# Nanobody variants against a ParE toxin

The target is ParE from Bacillota, the toxin of the type II toxin-antitoxin system parDE. The site spans its N-terminal strand and the helices that follow. Nothing here was tested at the bench: structures and binding effects alike come from computation.

Target sequence: MRIEISRQAEKDLAKIEMPIRKRIIKELLDLENSLAGKDIKKLKGEIDRWRLRVGDYHIIMTIDQDKVIILVLHIGHRREIYR

Starting nanobody: QVQLQESGGGLVQAGGSLRLSCAASGSISSINPMGWYRQAPGKEREFVAGIIIGDYEKYADSVKGRFTISRDNAKNTVYLQMNSLKPEDTAVYYCAVSLDTSLYKGMFRLRNMDYWGQGTQVTVSS

Modelled complex:
Amino acid sequence: MRIEISRQAEKDLAKIEMPIRKRIIKELLDLENSLAGKDIKKLKGEIDRWRLRVGDYHIIMTIDQDKVIILVLHIGHRREIYR
Amino acid sequence: QVQLQESGGGLVQAGGSLRLSCAASGSISSINPMGWYRQAPGKEREFVAGIIIGDYEKYADSVKGRFTISRDNAKNTVYLQMNSLKPEDTAVYYCAVSLDTSLYKGMFRLRNMDYWGQGTQVTVSS
């Protein structure tokens, strides 16, 4: 899977402190090979929206299996990310 | 439209240290991969170290533990601290950046870099 980072997700990452930011980047790199073993859920009530959990943070993304692309839309603390 | 300017090269004795700087001008972001590459006389250019956002780093095996890459996103500047230098570290060192915002394990490969600096010579004497 190719992992693309949106402009918003880039801004979100810049606000997240170490060591959590480094952990998030590593987890995203691991998706290149496989989604297996990752805390990924499809979000109810939304089309093509998936959530990867890393610690207290949620990564909201789209997954295009045909193009083999994951687009990271935004990243935030689990208590504040979803609206 | 990105320009990269390396500095900090020079002549140093084996065991010594140097710090390279690469100032980027133009429109780049913290997620754009930046890296250091080197080319010794008669050899192919090779990866040395790469960084994104300022805290995700990758190193060639030959420099691990001796070289440290860092990035100041506010200044769009990347640094390479080179310690315990050896004669085999002698090369022209190049800074490069990719405008690709994708994350993948090959993101620092030479063919993925879009802009290159002019290079700075590092010479390590015995």
């Amino acid at each position: 899977m190719r992992i693309e980072i949106s402009r918003q997700a880039e801004k979100d990452l810049a606000k997240i402190e170490m060591p959590i930011r480094k952990r998030i980047i590593k987890e995203l790199l691991d998706l290149e090979n496989s989604l297996a073993g990752k805390d990924i859920k499809k979000l109810k009530g939304e089309i093509d929206r998936w959530r990867l959990r890393v610690g207290d943070y949620h990564i909201i993304m789209t997954i295009d299996q045909d193009k083999v692309i994951i687009l990271v839309l935004h990243i935030g603390h689990r208590r504040e990310i979803y609206r | 439209q990105v320009q990269l300017q390396e500095s900090g090269g020079g002549l140093v004795q084996a065991g010594g240290s140097l710090r390279l700087s690469c100032a980027a001008s133009g429109s780049i972001s913290s997620i754009n991969p930046m890296g250091w590459y080197r080319q010794a006389p008669g050899k192919e250019r090779e990866f040395v170290a790469g960084i994104i956002i300022g805290d995700y780093e990758k190193y060639a095996d030959s420099v691990k533990g001796r070289f440290t890459i860092s990035r100041d996103n506010a200044k769009n500047t990347v640094y390479l601290q080179m310690n315990s230098l050896k004669p085999e570290d002698t090369a022209v060192y190049y800074c490069a950046v990719s405008l690709d915002t994708s994350l993948y394990k090959g993101m620092f490969r030479l063919r993925n870099m879009d802009y290159w600096g002019q290079g700075t010579q590092v010479t390590v004497s015995s």

Residues are numbered sequentially along each chain, not by an antibody scheme. Substitutions are always in the binder, and ParE residues are labelled as the target's. Each variant is built on and compared with the running best, initially the starting nanobody.

1. I31→K + S102→W. In CDR1, I31 rests against target I5 and E10; in CDR3, S102 hydrogen-bonds to target R2. Predicted affinity is about level, and neither substitution is kept. K31 bonds to the backbone of target I5 and W102 spreads over target R2, I3, E4 and I69, but the hydrogen bonds from binder positions 29 and 102 disappear. Gains and losses may cancel.

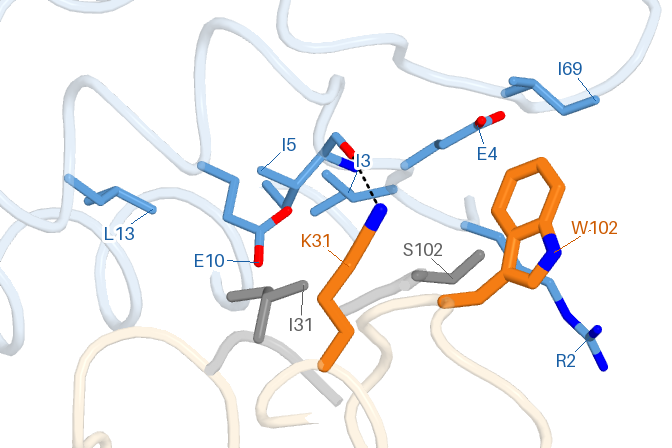
I31→K and S102→W near target R2, E4, I5 and E10, with old side chains gray, new ones orange and target residues blue. Dashes in these pictures mark polar contacts in a single prediction; the description keeps to bonds found in a majority of the models.

2. K105→S. This CDR3 lysine hydrogen-bonds to target E32 through its backbone only. The substitution is predicted to boost binding and becomes the running best. Serine keeps that bond and adds another from its side chain, probably because its short reach places the hydroxyl beside the glutamate.

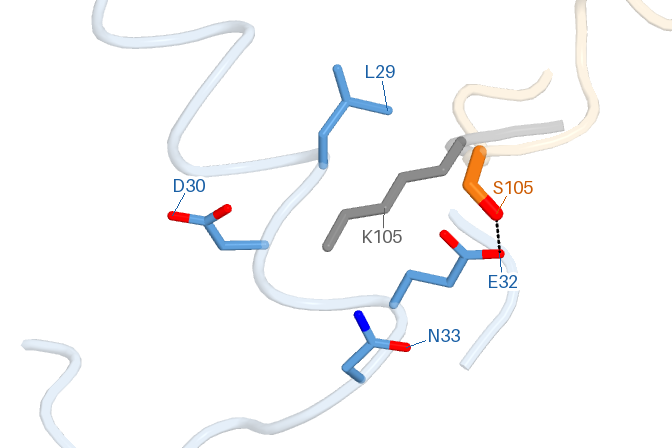
K105→S near target L29, E32 and N33.

3. I53→H + Y56→K. In CDR2, I53 lies against target L13, R21 and I25, and Y56 covers target I25 and L29. Predicted affinity falls sharply, with no reliable docking geometry. Both substitutions bring polar groups to a largely hydrophobic helical face, and either could be responsible.

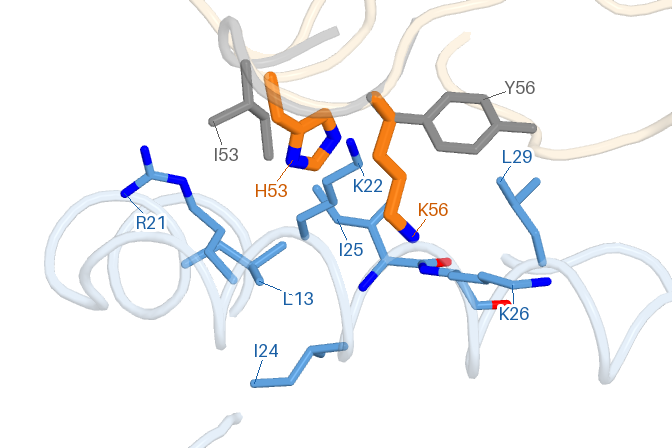
I53→H and Y56→K overlaid on the earlier pose, near target L13, R21, I25 and L29.

4. Y56→K + T101→Q. Y56 contacts target I25 and L29, while T101 in CDR3 only grazes target I3 and I5. The calculation strongly disfavors the pair and cannot place the nanobody with confidence. Y56→K is the common suspect, though never tested alone: it removes an aromatic cover and puts positive charge near target K22 and K26.

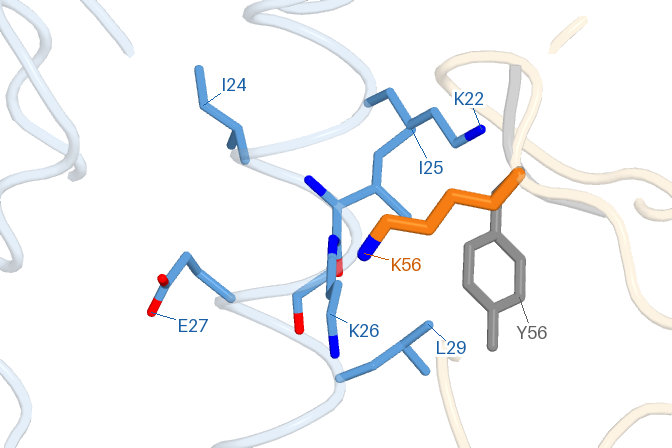
Y56→K overlaid on the earlier pose, near target K22, I25, K26 and L29.

5. L103→P. This CDR3 leucine makes a backbone-to-backbone hydrogen bond with target I3 and nestles against target I5, L28 and L29. Proline is predicted to be very harmful, leaving the binding mode uncertain. It lacks a backbone NH and leucine's reach, so it likely spoils both strand pairing and hydrophobic packing.

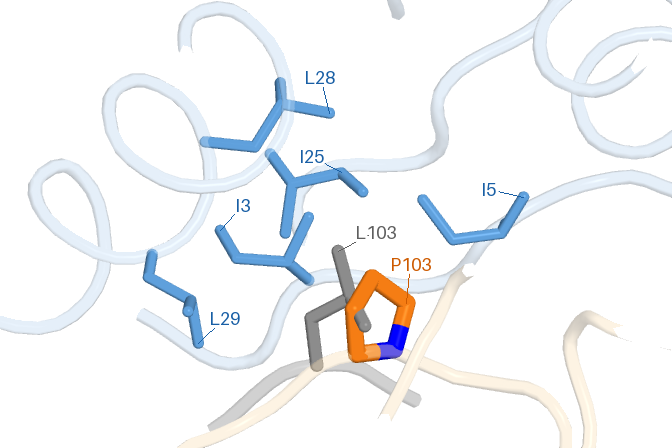
L103→P overlaid on the earlier pose, near target I3, I5, L28 and L29.

6. S105→P. The serine holds target E32 through both backbone and side chain. Predicted affinity drops steeply, and no dependable complex emerges. With neither an amide hydrogen nor a hydroxyl, proline presumably forfeits both bonds.

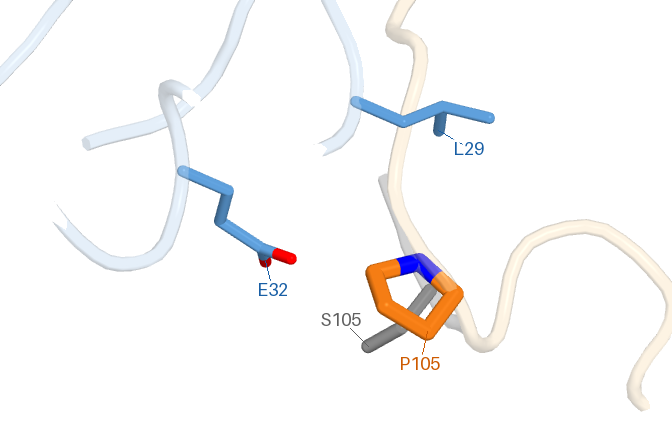
S105→P near target L29 and E32.

7. S29→D. In CDR1, S29 hydrogen-bonds to target E10. Aspartate is predicted to diminish binding greatly, and the nanobody's placement becomes unclear. Variant 1 loses the same bond without a net penalty, so repulsion between two carboxylates seems the likelier cause.

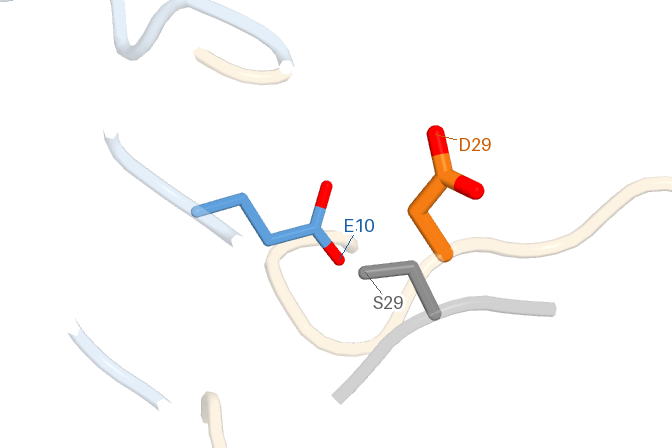
S29→D beside target E10.

8. Y104→R. This CDR3 tyrosine leans on target E32. The substitution is predicted to be harmless but no help, and is not kept. Arginine only brushes target L29 and E32 and forms no salt bridge, suggesting that the ring contributes little here.

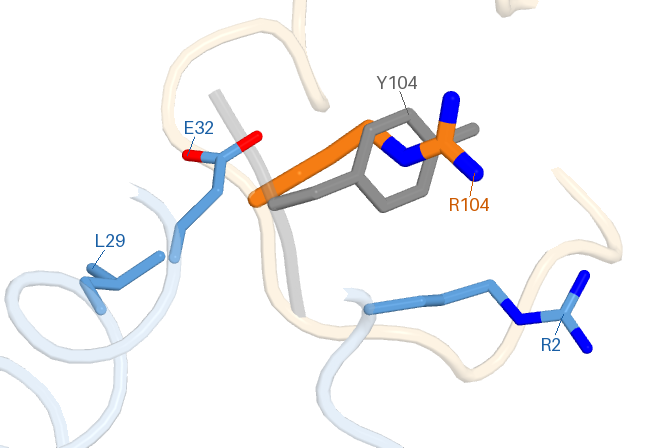
Y104→R near target R2, L29 and E32.

9. Y56→F + Y104→D. The first tyrosine contacts target I25 and L29, the second target E32. The pair is disfavored by the calculation. F56 retains the packing and extends it to target K26, whereas D104 sets a negative charge beside target E32. That repulsion is the more plausible cause, although the two substitutions are not separated.

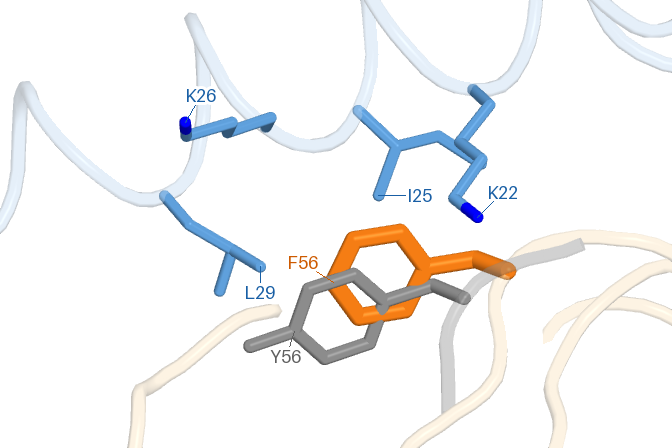
Y56→F near target K22, I25, K26 and L29.

10. D55→W + D100→W. D55 in CDR2 forms a salt bridge with target R21 and touches target M18 and K22. D100 in CDR3 pairs with target R2, while lying near the like-charged target E4. Predicted affinity falls a long way, and the model finds no convincing arrangement. Trading two salt bridges for bulky rings may be too costly.

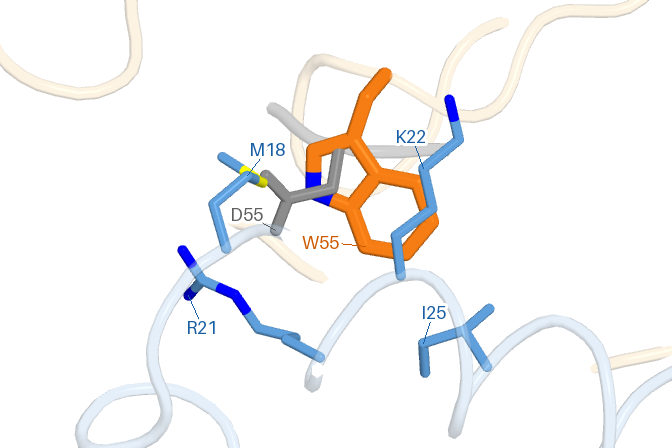
D55→W near target M18, R21 and K22.

11. D55→S + S105→I. D55 pairs with target R21, and S105 bonds to target E32. Together the substitutions are predicted to be severely harmful, with no trustworthy pose to inspect. One removes a complementary charge and the other a hydroxyl, and either loss might account for the result.

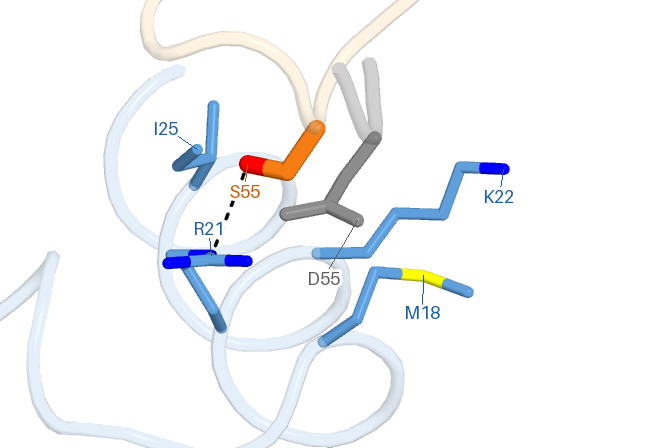
D55→S near target M18, R21 and K22.

12. S102→A. In the running best, this serine hydrogen-bonds to target R2 and E4. Predicted affinity barely moves, so serine stays. Alanine still touches target R2, and binder T101 picks up bonds to target E4 and the backbone of target I5, perhaps compensating for the missing hydroxyl.

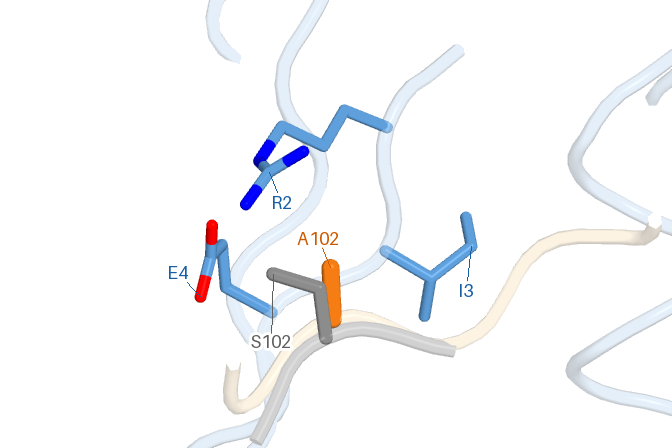
S102→A near target R2, I3 and E4.

13. I31→R. The isoleucine now rests against target E10 alone. Predicted affinity rises, making this the running best. R31 forms a salt bridge with target E10 and bonds to the backbone of target I5, while binder S30 replaces S29 as a partner for that glutamate. Lysine in variant 1 made the backbone bond without the salt bridge, so the charge pairing may be what matters.

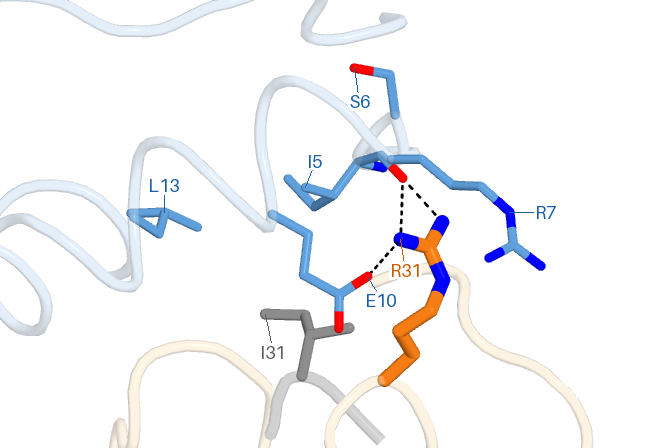
I31→R near target I5, R7 and E10.

14. I53→V + L110→V. I53 now touches target I5, E10 and L13; L110 in CDR3 has no lasting contact with ParE. The calculation favors the pair, and both are carried forward. V53 keeps target I5 and E10, and V110 remains off the interface. Binder I52 shifts from target I25 to L29, binder L103 also reaches that leucine, and binder T101 bonds to target E4. The loops may seat better, but neither valine can be credited alone.

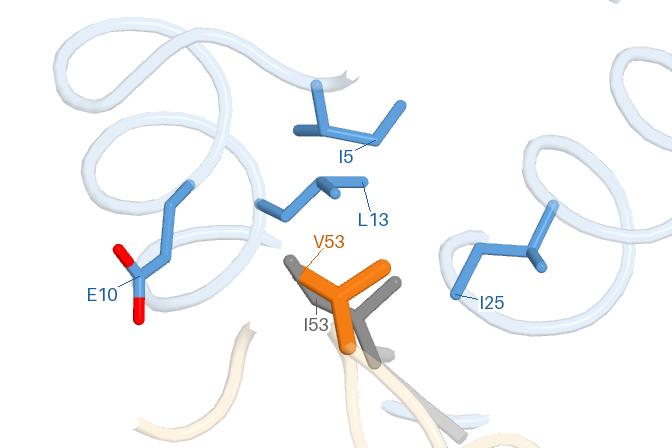
I53→V near target I5, E10 and L13.

15. T101→S + S105→R. T101 hydrogen-bonds to target E4, and S105 to target E32. This variant is predicted to diminish binding substantially. S101 loses steady contact, and R105 keeps the backbone bond but directs its side chain to target N33. Binder I52 also leaves target L29. Weaker attachment to both glutamates is a plausible explanation.

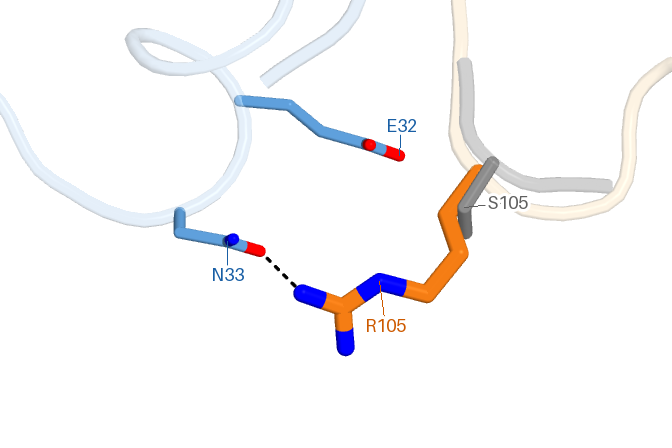
S105→R near target E32 and N33.

16. K58→I + S102→T. K58 in CDR2 makes no persistent contact with ParE, while S102 bonds to target R2 and touches target E4. The combination is predicted to be helpful and becomes the running best. I58 stays clear of the target, and T102 preserves the bond to target R2. Binder R31 gains a salt bridge to target E4 as binder E57 loses one to target K22. The contacts do not show which substitution is responsible.

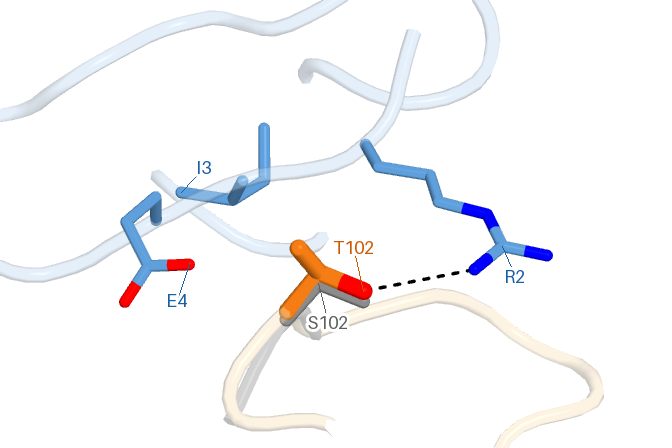
S102→T near target R2, I3 and E4.

17. T101→S + T102→G. These threonines hydrogen-bond to target E4 and R2, respectively. Predicted affinity falls heavily, and the pair is discarded. Both new residues merely skim the strand, binder R31 loses its salt bridge to target E4, and binder S105 loses its side-chain bond to target E32. Removing two β-branched residues may loosen CDR3. T101→S also appears in variant 15, but is never isolated.

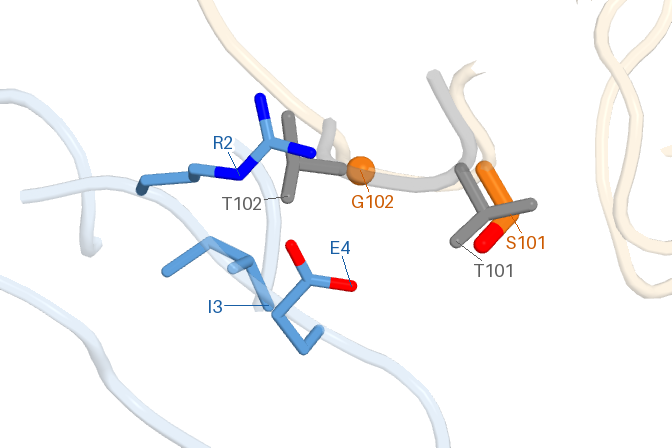
T101→S and T102→G near target R2, I3 and E4.

The best design overall is variant 16, carrying I31→R + I53→V + K58→I + S102→T + K105→S + L110→V. It is predicted to bind far better than the start, with a confidently modelled interface.

Final nanobody: QVQLQESGGGLVQAGGSLRLSCAASGSISSRNPMGWYRQAPGKEREFVAGIIVGDYEIYADSVKGRFTISRDNAKNTVYLQMNSLKPEDTAVYYCAVSLDTTLYSGMFRVRNMDYWGQGTQVTVSS

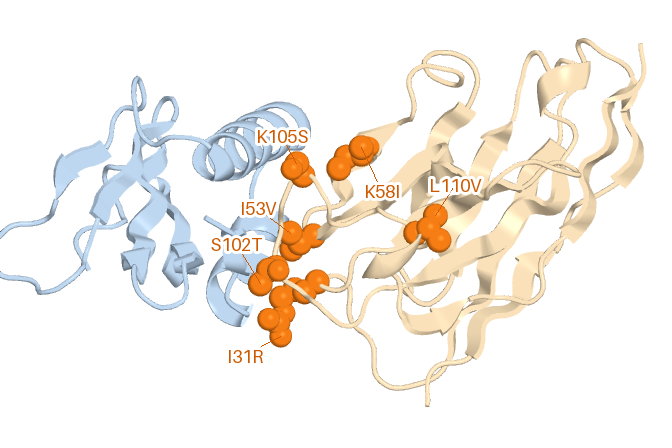
The final complex, with ParE pale blue, the nanobody pale orange and side chains that differ from the start as orange spheres.

The predictions favor a CDR3 that follows the target's N-terminal strand. Binder L103 supplies backbone pairing and a hydrophobic side chain for target I3, I5 and L29. Beside it, binder D100 and T102 engage target R2, and binder T101 bonds to target E4, although the hydroxyl at 102 appears dispensable. The target's glutamates suit donors and positive charge placed within reach: arginine at binder 31 for target E4 and E10, and serine at binder 105 for target E32.

On CDR2, the calculation favors hydrophobic residues at binder 52 and 53, and an aromatic ring at 56 over target I25 and L29. Aspartate at 55 seems worth retaining, though it was only replaced in pairs and its salt bridge is absent from the final model. The predictions argue against proline at binder 103 or 105 and acidic residues facing target E10 or E32. More tentatively, they also disfavor lysine at binder 56 and trimming the threonine at 101.